The starting design was an antibody Fv modelled against methylated-DNA--[protein]-cysteine S-methyltransferase, a DNA repair enzyme.

Target sequence: MAKKHSQKSLQKENLTSFQKRCYALLLQIPKGKVTSYGELARALKTPGFRAVGRCVGANPFAPEIPCHRVVRSDGNLGGYSGGLSKKRALLKQEGIEIQSGKVSDFREHFHSFR

Starting Fv: VH: QVQLQQPGAELVKPGASVKVSCKASGYTGTFISVYWVKQRPGQGLEWIGRILLSNDYINYNQKFKGKATLTVDKSSSTAYMQLSSLTSEDSAVYYCAILLFVEEQIEQYWGQGTSVTVSS VL: DIVMTQSQKFMSTSVGDRVSVTCKASQNRNGRIAWYQQKPGQSPKALIYSTSLRASGVPDRFTGSGSGTDFTLTISNVQSEDLAEYFCQQRNDDPATFGAGTKLELK

Backbone model:
């Protein structure tokens, strides 16, 4: 008898523990602030930026869970599931200006989970 | 246990306004957003608008701009929808629905609905 | 606005059967499709988010699937308490539009 993993591989029934922790951290980011994928990876205690990026991009409750507040370490917007124009609009509503695809005054808008 | 309390019925005259409340109670965790839905008998559900509590931004369905005004009183955990310049087309059941963050999960709850009847 | 089409208004089934409710979005919505159950005289209840993510407390006989513009809610081993109307919704854009509903009836 073979014991197969992931009999539910064709459908996702619940958020994983990693997703739950990721989204809880996103909810801590204040209005008017952003964090980076690297800072989020550090807070999740994982070296896997790619896994963090997939988790952020798979957010089923945007913009309620504020994944638009996650940017690259150089302030570049990166991606957003609803498109970059929506990400810019959400950040602008929160008092964050974007120039040349990057958050203006990035250090002053940066949120650390420490 | 989480509950959303709405008034059961509102009887109003054409041309008047009504303010429907939606009080959230019995929850722990973070109140993330509230949105409102209209349902007329034998018809589907219409999304009216949403308040996102993290930035207080309100998105309206264009169809309801000028008709509905959404507010929230965070201290009492109560959302309000005011409907103005009422006509018979506004007679419907109106639901509030909330998103909560509880124990690292997002949960959605719906009020029991308020039946608004506009009659002369 | 994104149109959500549920082509069947009514569906008949029997206890123990497997039934599938379909929903078509007018445009690809990145799998941000939710399903709701509404029993007579009650408010809607969330069943599924993001195509296939089951809401808390929802029995595992309710499953969601689909991609692109075509989505399905499947109820396996239908129970009498599953008599309700089922609505799909896209949650990618505001307004987060609903389908017109599909009423599930017992034979």
């Amino acid at each position: 008898m073979a014991k197969k993993h992931s009999q539910k591989s064709l459908q996702k029934e619940n958020l994983t523990s990693f997703q739950k922790r990721c989204y809880a951290l996103l909810l801590q980011i204040p209005k008017g602030k952003v964090t980076s994928y690297g800072e989020l990876a550090r807070a999740l205690k994982t070296p896997g930026f790619r896994a963090v990026g997939r988790c952020v991009g798979a957010n089923p409750f945007a913009p309620e869970i504020p994944c638009h507040r996650v940017v690259r370490s150089d302030g570049n917007l990166g991606g957003y599931s609803g498109g970059l124009s929506k990400k810019r609009a959400l950040l602008k509503q929160e008092g964050i200006e974007i120039q040349s695809g990057k958050v203006s005054d990035f250090r002053e808008h940066f949120h650390s989970f420490r | 246990q989480v509950q959303l309390q709405q008034p059961g019925a509102e009887l109003v005259k054409p041309g008047a306004s009504v303010k429907v409340s939606c009080k959230a109670s019995g929850y722990t965790g973070t109140f993330i957003s509230v949105y409102w839905v209209k349902q007329r008998p034998g018809q589907g559900l219409e999304w009216i608008g949403r308040i996102l509590l993290s930035n207080d931004y309100i998105n309206y369905n264009q169809k309801f701009k000028g008709k509905a005004t959404l507010t929230v009183d965070k201290s009492s955990s109560t959302a309000y929808m005011q409907l103005s310049s009422l006509t018979s087309e506004d007679s419907a059941v109106y639901y509030c629905a909330i998103l909560l963050f509880v124990e690292e999960q997002i949960e959605q709850y719906w009020g029991q609905g308020t039946s608004v009847t506009v009659s002369s | 606005d994104i149109v959500m089409t549920q082509s069947q208004k009514f569906m008949s089934t029997s206890v123990g059967d497997r039934v599938s409710v379909t929903c078509k979005a007018s445009q690809n919505r990145n799998g941000r499709i939710a399903w709701y159950q509404q029993k007579p005289g009650q408010s809607p209840k969330a069943l599924i988010y993001s195509t296939s993510l089951r809401a808390s407390g929802v029995p595992d006989r309710f499953t969601g699937s689909g991609s692109g513009t075509d989505f399905t809610l499947t109820i396996s081993n239908v129970q009498s308490e599953d008599l309700a109307e089922y609505f799909c919704q896209q949650r990618n854009d505001d307004p987060a539009t609903f389908g017109a509903g599909t009423k599930l009836e017992l034979k």

Each chain is numbered sequentially, and residues without a VH or VL label belong to the target. All structures and binding effects described here are computed estimates that only experiments could confirm.

The Fv sat over the target loop from Asn59 to Ile65. VH Ile106 and VL Tyr49 packed against Phe61, while VH Ile32, VH Arg50, VH Leu52 and VH Leu99 gathered around Glu64. To one side, CDR-H3 met a helix at Lys20, Ala24 and Leu27, and CDR-H2 reached Lys31, Arg69, Gln93 and Glu94. CDR-L2 lay along Glu13 to Leu15, CDR-L1 hydrogen-bonded to Asn59 and Ser81, and CDR-L3 engaged Lys86. Each round compared one mutation with the baseline, the best design up to that point.

The first round tested VL S52N in CDR-L2, and predicted recognition of the target was intact. The serine had only grazed Lys12 and Glu13, whereas the longer asparagine packed on Gln11. Nearby, VL Arg54 switched its backbone hydrogen bond from Glu13 to Lys12, VL Leu53 packed on Lys12, and the VL Gly64 backbone bonded to Gln11. The target loop seemed to settle into an equally acceptable arrangement, and the baseline was unchanged.

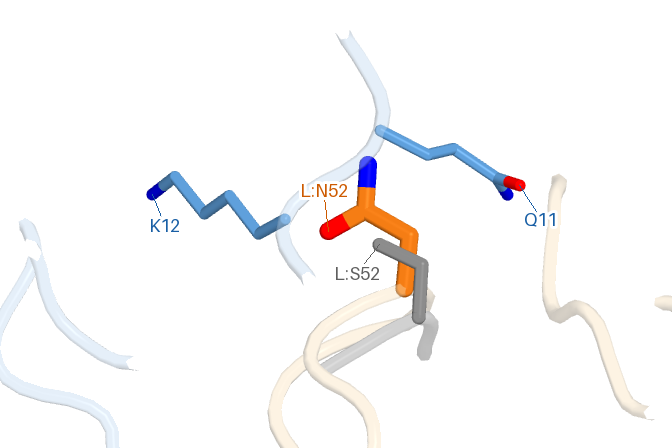
VL S52N beside Gln11 and Lys12, with the old side chain in gray, the new one in orange and target residues in blue. Only one of the repeated predictions is pictured each time, with dashes for its possible hydrogen bonds; the description keeps to bonds found in a majority of the models.

Predicted affinity for the VH N55S variant, in CDR-H2, stayed about the same. Asparagine had packed on Lys31 and Glu94 and hydrogen-bonded to Glu94. Serine kept the packing and exchanged that bond for one from its own backbone to Lys31, while VL Arg91 gained a salt bridge with Glu64. These changes apparently balanced out, so asparagine stayed.

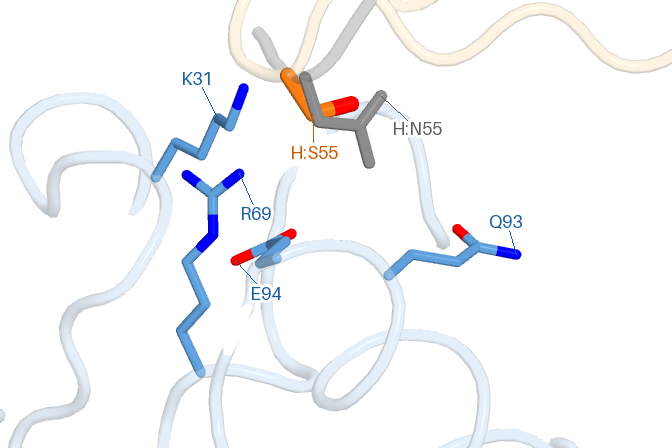
VH N55S with Lys31, Arg69, Gln93 and Glu94.

For VH Y57T, also in CDR-H2, computed binding held steady. The tyrosine had rested on Gln93, which the shorter threonine hardly reached, and VH Ser54 lost its hydrogen bond to Arg69. Neither contact appeared to contribute much. The mutation was not adopted.

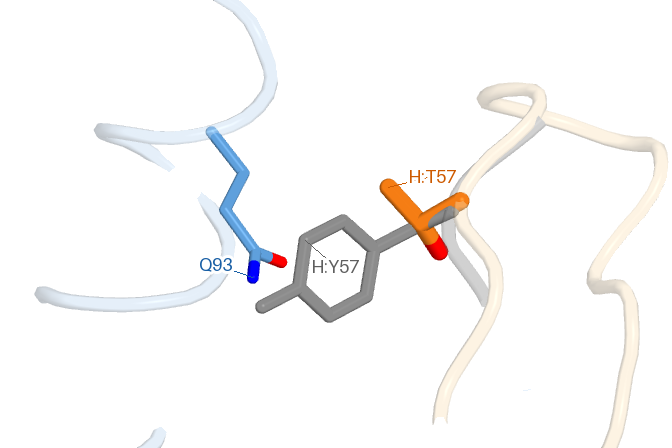
VH Y57T next to Gln93.

In the VL Y49K variant, a framework mutation, modelled recognition was preserved. Lysine packed on Phe61 as tyrosine had, plausibly through its methylene groups. VH Phe101 gained contact with Tyr23, VH Ile106 with Leu15, and VL Arg91 with Glu64, but the VL contacts to Asn59, Pro60 and the Glu13 backbone were reduced. An aromatic ring seemed dispensable here, though the exchange brought no net benefit and tyrosine was retained.

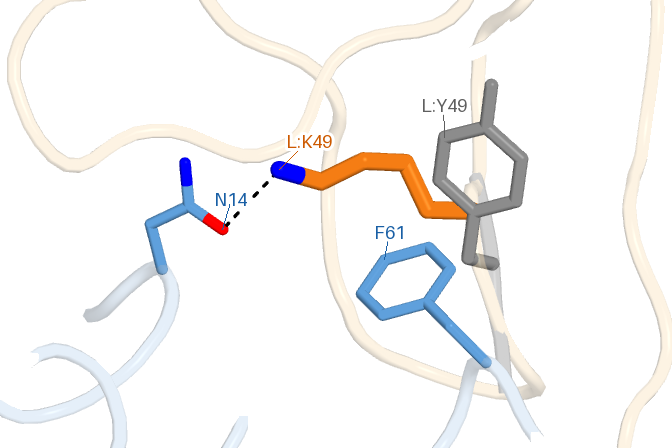
VL Y49K with Asn14 and Phe61.

Predicted affinity for the VH I106T variant, in CDR-H3, went up. Isoleucine had packed on both Phe61 and Ile65, and threonine kept only Phe61, so the contacts alone did not explain the gain. Threonine shares the branched shape of isoleucine but is smaller and more polar, and it may have fitted beside Phe61 with less crowding. This variant became the baseline.

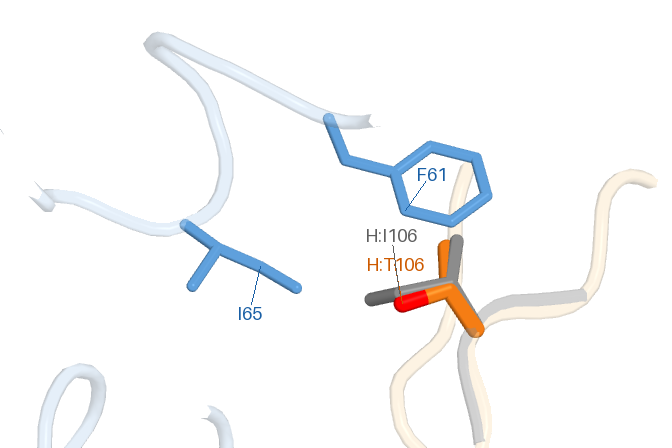
VH I106T beside Phe61 and Ile65.

For VL R32M in CDR-L1, expected binding was about level with the new baseline. Arginine had hydrogen-bonded to Ser81 and the Asn59 backbone. Methionine, long but uncharged, made neither bond and merely brushed Asn59, Pro60 and Ala62. The charge and the bonds were evidently not essential, but arginine remained.

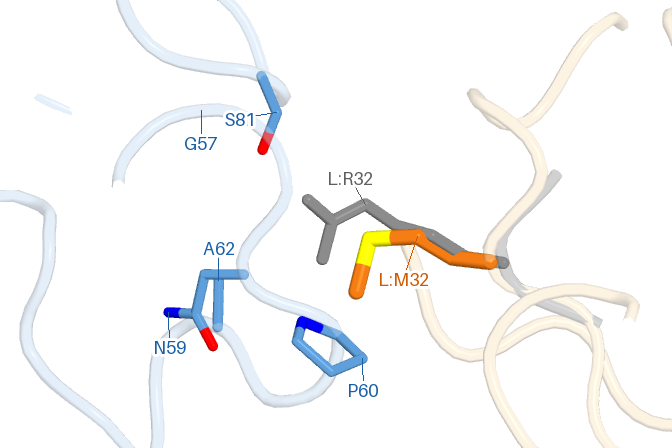
VL R32M with Gly57, Asn59, Pro60, Ala62 and Ser81.

In the VH S33K variant, in CDR-H1, predicted recognition was far poorer. The small serine had packed on Glu64, and with lysine the model found no reliable way to seat the Fv. A positive charge beside a glutamate looks attractive, but several VH side chains already surrounded Glu64, probably leaving too little room for lysine. The mutation was rejected.

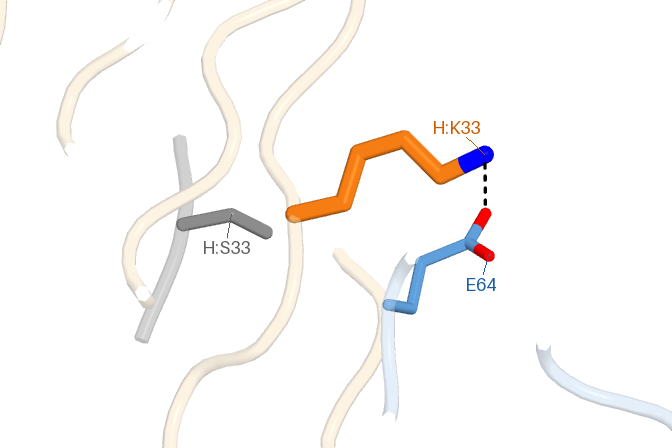
VH S33K near Glu64.

Predicted affinity for the VL D93I variant, in CDR-L3, fell sharply. Aspartate had formed a salt bridge with Lys86, whereas isoleucine, which cannot pair with a charge, found no lasting partner. The contacts of VH Ser33 with Glu64 and VH Arg50 with Pro63 also disappeared, suggesting that the ion pair helped position the whole Fv. Aspartate was kept.

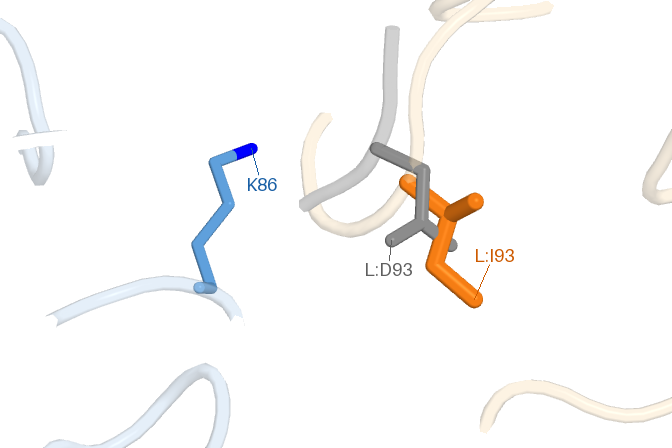
VL D93I near Lys86.

For VH F101Y in CDR-H3, computed binding was lower. Phenylalanine had lain against Ala24 and Leu27, a nonpolar patch on the target helix. Tyrosine kept Leu27 but lost Ala24, and a new hydrogen bond from VH Ser33 to Glu64 did not compensate. The added hydroxyl probably suited this patch poorly and displaced the ring. The baseline stood.

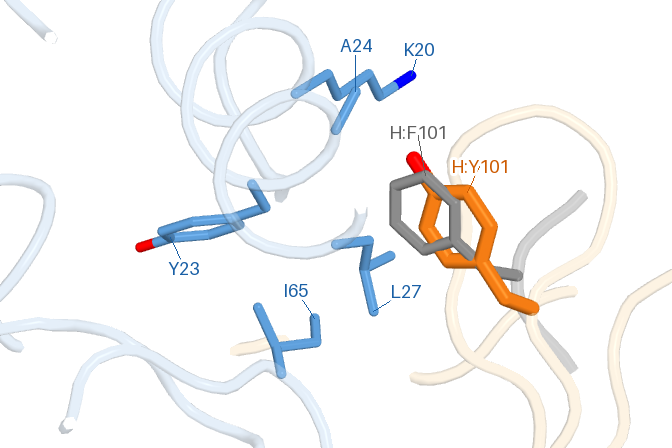
VH F101Y with Lys20, Tyr23, Ala24, Leu27 and Ile65.

In the VH F101P variant, at the same position, modelled recognition was much poorer. Proline lost Ala24 and only skimmed Leu27, although VH Ile32 picked up packing on Leu27 and VH Arg50 on Glu64. Proline offers little surface and restricts the backbone, so it may also have altered the loop. Both substitutions pointed to a need for a large, wholly nonpolar side chain, and phenylalanine stayed.

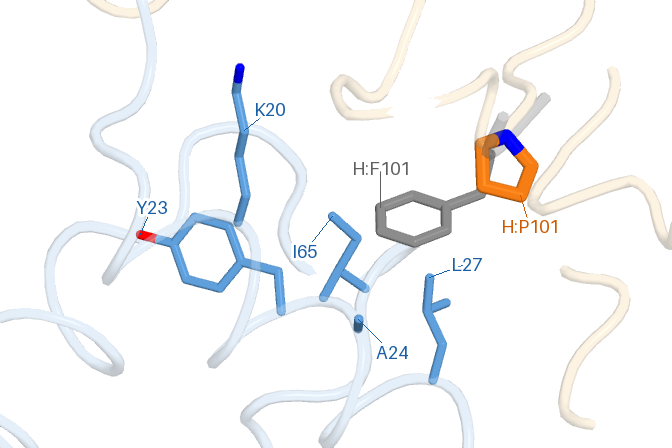
VH F101P with Lys20, Tyr23, Ala24, Leu27 and Ile65.

Predicted affinity for the VL R32N variant, back in CDR-L1, went down. Asparagine lost the arginine's hydrogen bonds to Asn59 and Ser81 and made only glancing contact with Pro60. Methionine had given up the same bonds without penalty, so the likelier cause was the shorter reach and smaller nonpolar surface of asparagine. The mutation was discarded.

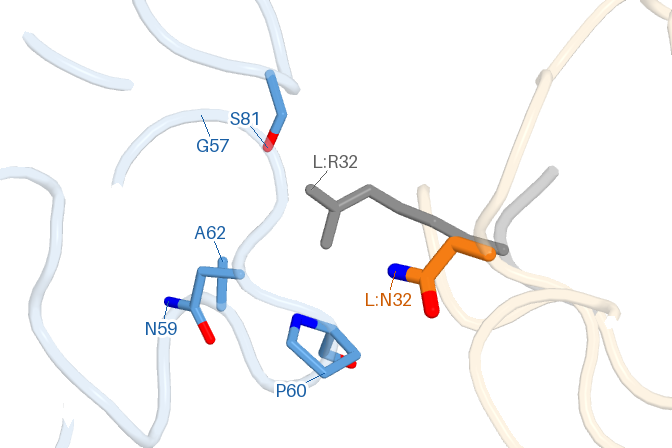
VL R32N with Gly57, Asn59, Pro60, Ala62 and Ser81.

For VH I32L in CDR-H1, expected binding was higher. In the current baseline, isoleucine sat only loosely against Leu27, Glu64 and Ile65. Leucine packed on Leu27 and Glu64, and new hydrogen bonds joined VH Ser33 to Glu64 and the VL Gly66 backbone to Gln11. The two side chains are isomers, so the gain probably came from shape, with leucine branching farther from the backbone and filling the space better. The baseline now carried both VH I106T and VH I32L.

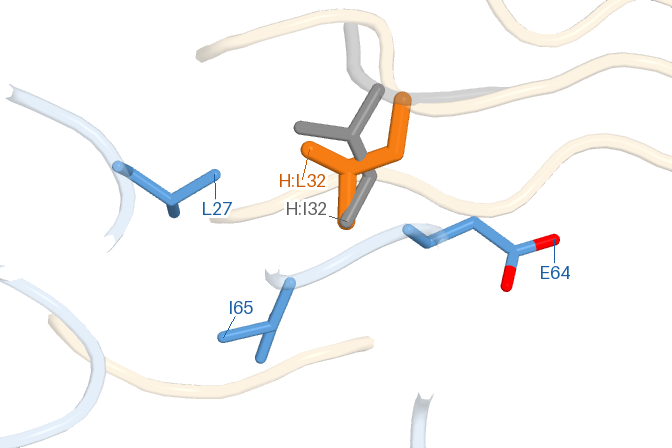
VH I32L among Leu27, Glu64 and Ile65.

In the VH T106L variant, in CDR-H3, predicted recognition was poorer. Threonine had packed on Phe61 alone, and leucine added Ile65, while VH Arg50 gained a salt bridge with Glu64. However, VH Gln105 lost Lys20 and VL Leu53 lost Phe61. Isoleucine and leucine had now both reached Ile65 and both fared worse than threonine, which suggested that extra nonpolar bulk here hindered the surrounding fit. Threonine was retained.

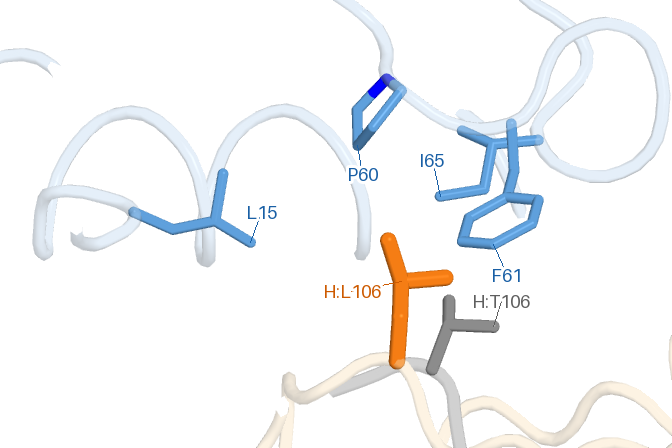
VH T106L with Leu15, Pro60, Phe61 and Ile65.

Predicted affinity for the VL S50R variant, in CDR-L2, dropped steeply. Serine had simply packed on Pro60. Arginine kept that contact, added Ala58, and hydrogen-bonded to the backbones of Gly57, Ala58 and Asn59. Yet VL Ser52, VL Leu53 and VL Arg54 lost their hydrogen bonds to the backbone of Lys12 and Glu13. Accommodating the large side chain probably pushed CDR-L2 out of alignment with that segment, at a cost greater than the local gain. Serine stayed.

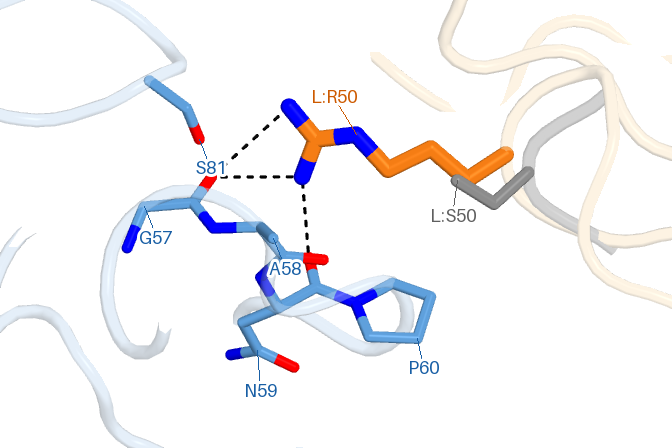
VL S50R with Gly57, Ala58, Asn59, Pro60 and Ser81.

For VH Y57L in CDR-H2, computed binding was essentially unchanged. Leucine packed on Gln93 as tyrosine had, while elsewhere the backbone bonds from VL Leu53 to Lys12 and VL Gly66 to Gln11 lapsed. Those two could apparently be spared, and with threonine also tolerated, VH position 57 seemed undemanding. The baseline kept tyrosine.

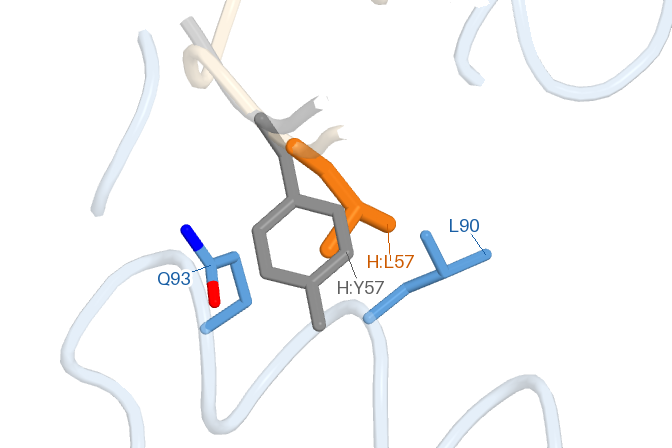
VH Y57L beside Leu90 and Gln93.

In the VH S54N variant, also in CDR-H2, modelled recognition was intact. Serine in this baseline made only slight contact with Lys31 and Arg69. Asparagine hydrogen-bonded to the backbones of Pro63 and Glu64, and its own backbone bonded to Arg69. Such bonds often just replace bonds to water, which may explain the lack of benefit. The mutation was not carried forward.

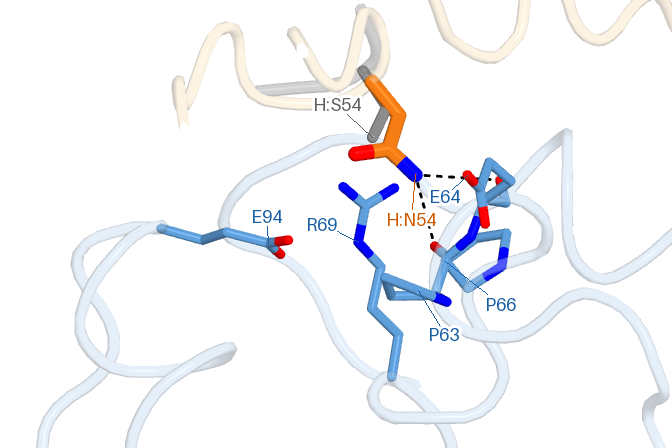
VH S54N with Pro63, Glu64, Pro66, Arg69 and Glu94.

Predicted affinity for the VH F31M variant, in CDR-H1, stayed about the same. Neither phenylalanine nor methionine made a persistent target contact, and the only loss was the VL Gly66 backbone bond to Gln11. This side chain appeared to lie outside the binding surface, and the baseline was left as it was.

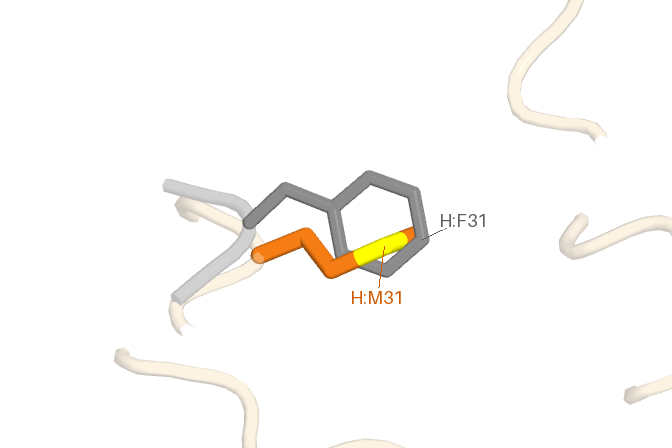
VH F31M, with no target residue close enough to be drawn.

The best design overall therefore carried VH I32L and VH I106T. Its interface was modelled with confidence, and its predicted binding was far better than that of the starting Fv.

Final Fv: VH: QVQLQQPGAELVKPGASVKVSCKASGYTGTFLSVYWVKQRPGQGLEWIGRILLSNDYINYNQKFKGKATLTVDKSSSTAYMQLSSLTSEDSAVYYCAILLFVEEQTEQYWGQGTSVTVSS VL: DIVMTQSQKFMSTSVGDRVSVTCKASQNRNGRIAWYQQKPGQSPKALIYSTSLRASGVPDRFTGSGSGTDFTLTISNVQSEDLAEYFCQQRNDDPATFGAGTKLELK

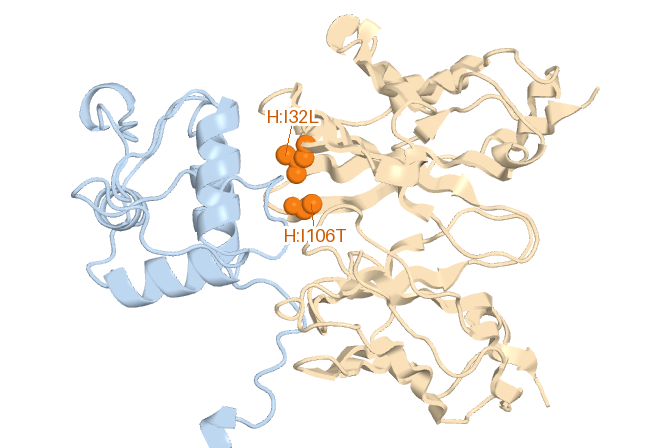
The final complex, with the target in pale blue, the Fv in pale orange and the side chains that differ from the start as orange spheres.

For this target, the predictions favored a close fit around Leu27, Phe61 and Glu64. That meant phenylalanine at VH 101 to cover Ala24, Leu27 and Ile65, leucine at VH 32 against Leu27 and Glu64, and a small serine at VH 33 to hydrogen-bond with Glu64. Beside Phe61, they preferred a compact threonine at VH 106. In VL, they favored aspartate at 93 to pair with Lys86, a long side chain such as arginine or methionine at 32, and a small one at 50, leaving CDR-L2 free to pair with the backbone of Lys12 and Glu13. VH positions 31, 54, 55 and 57 and VL positions 49 and 52 tolerated the substitutions tried without gaining from them.

The predictions argued most strongly against long basic side chains at VH 33 or VL 50, proline at VH 101, and a nonpolar replacement for the aspartate at VL 93. They also disfavored a ring hydroxyl at VH 101, larger aliphatic groups at VH 106 and a short amide at VL 32. Throughout, how well a side chain fitted among its neighbors was a better guide to predicted binding than how many contacts it added.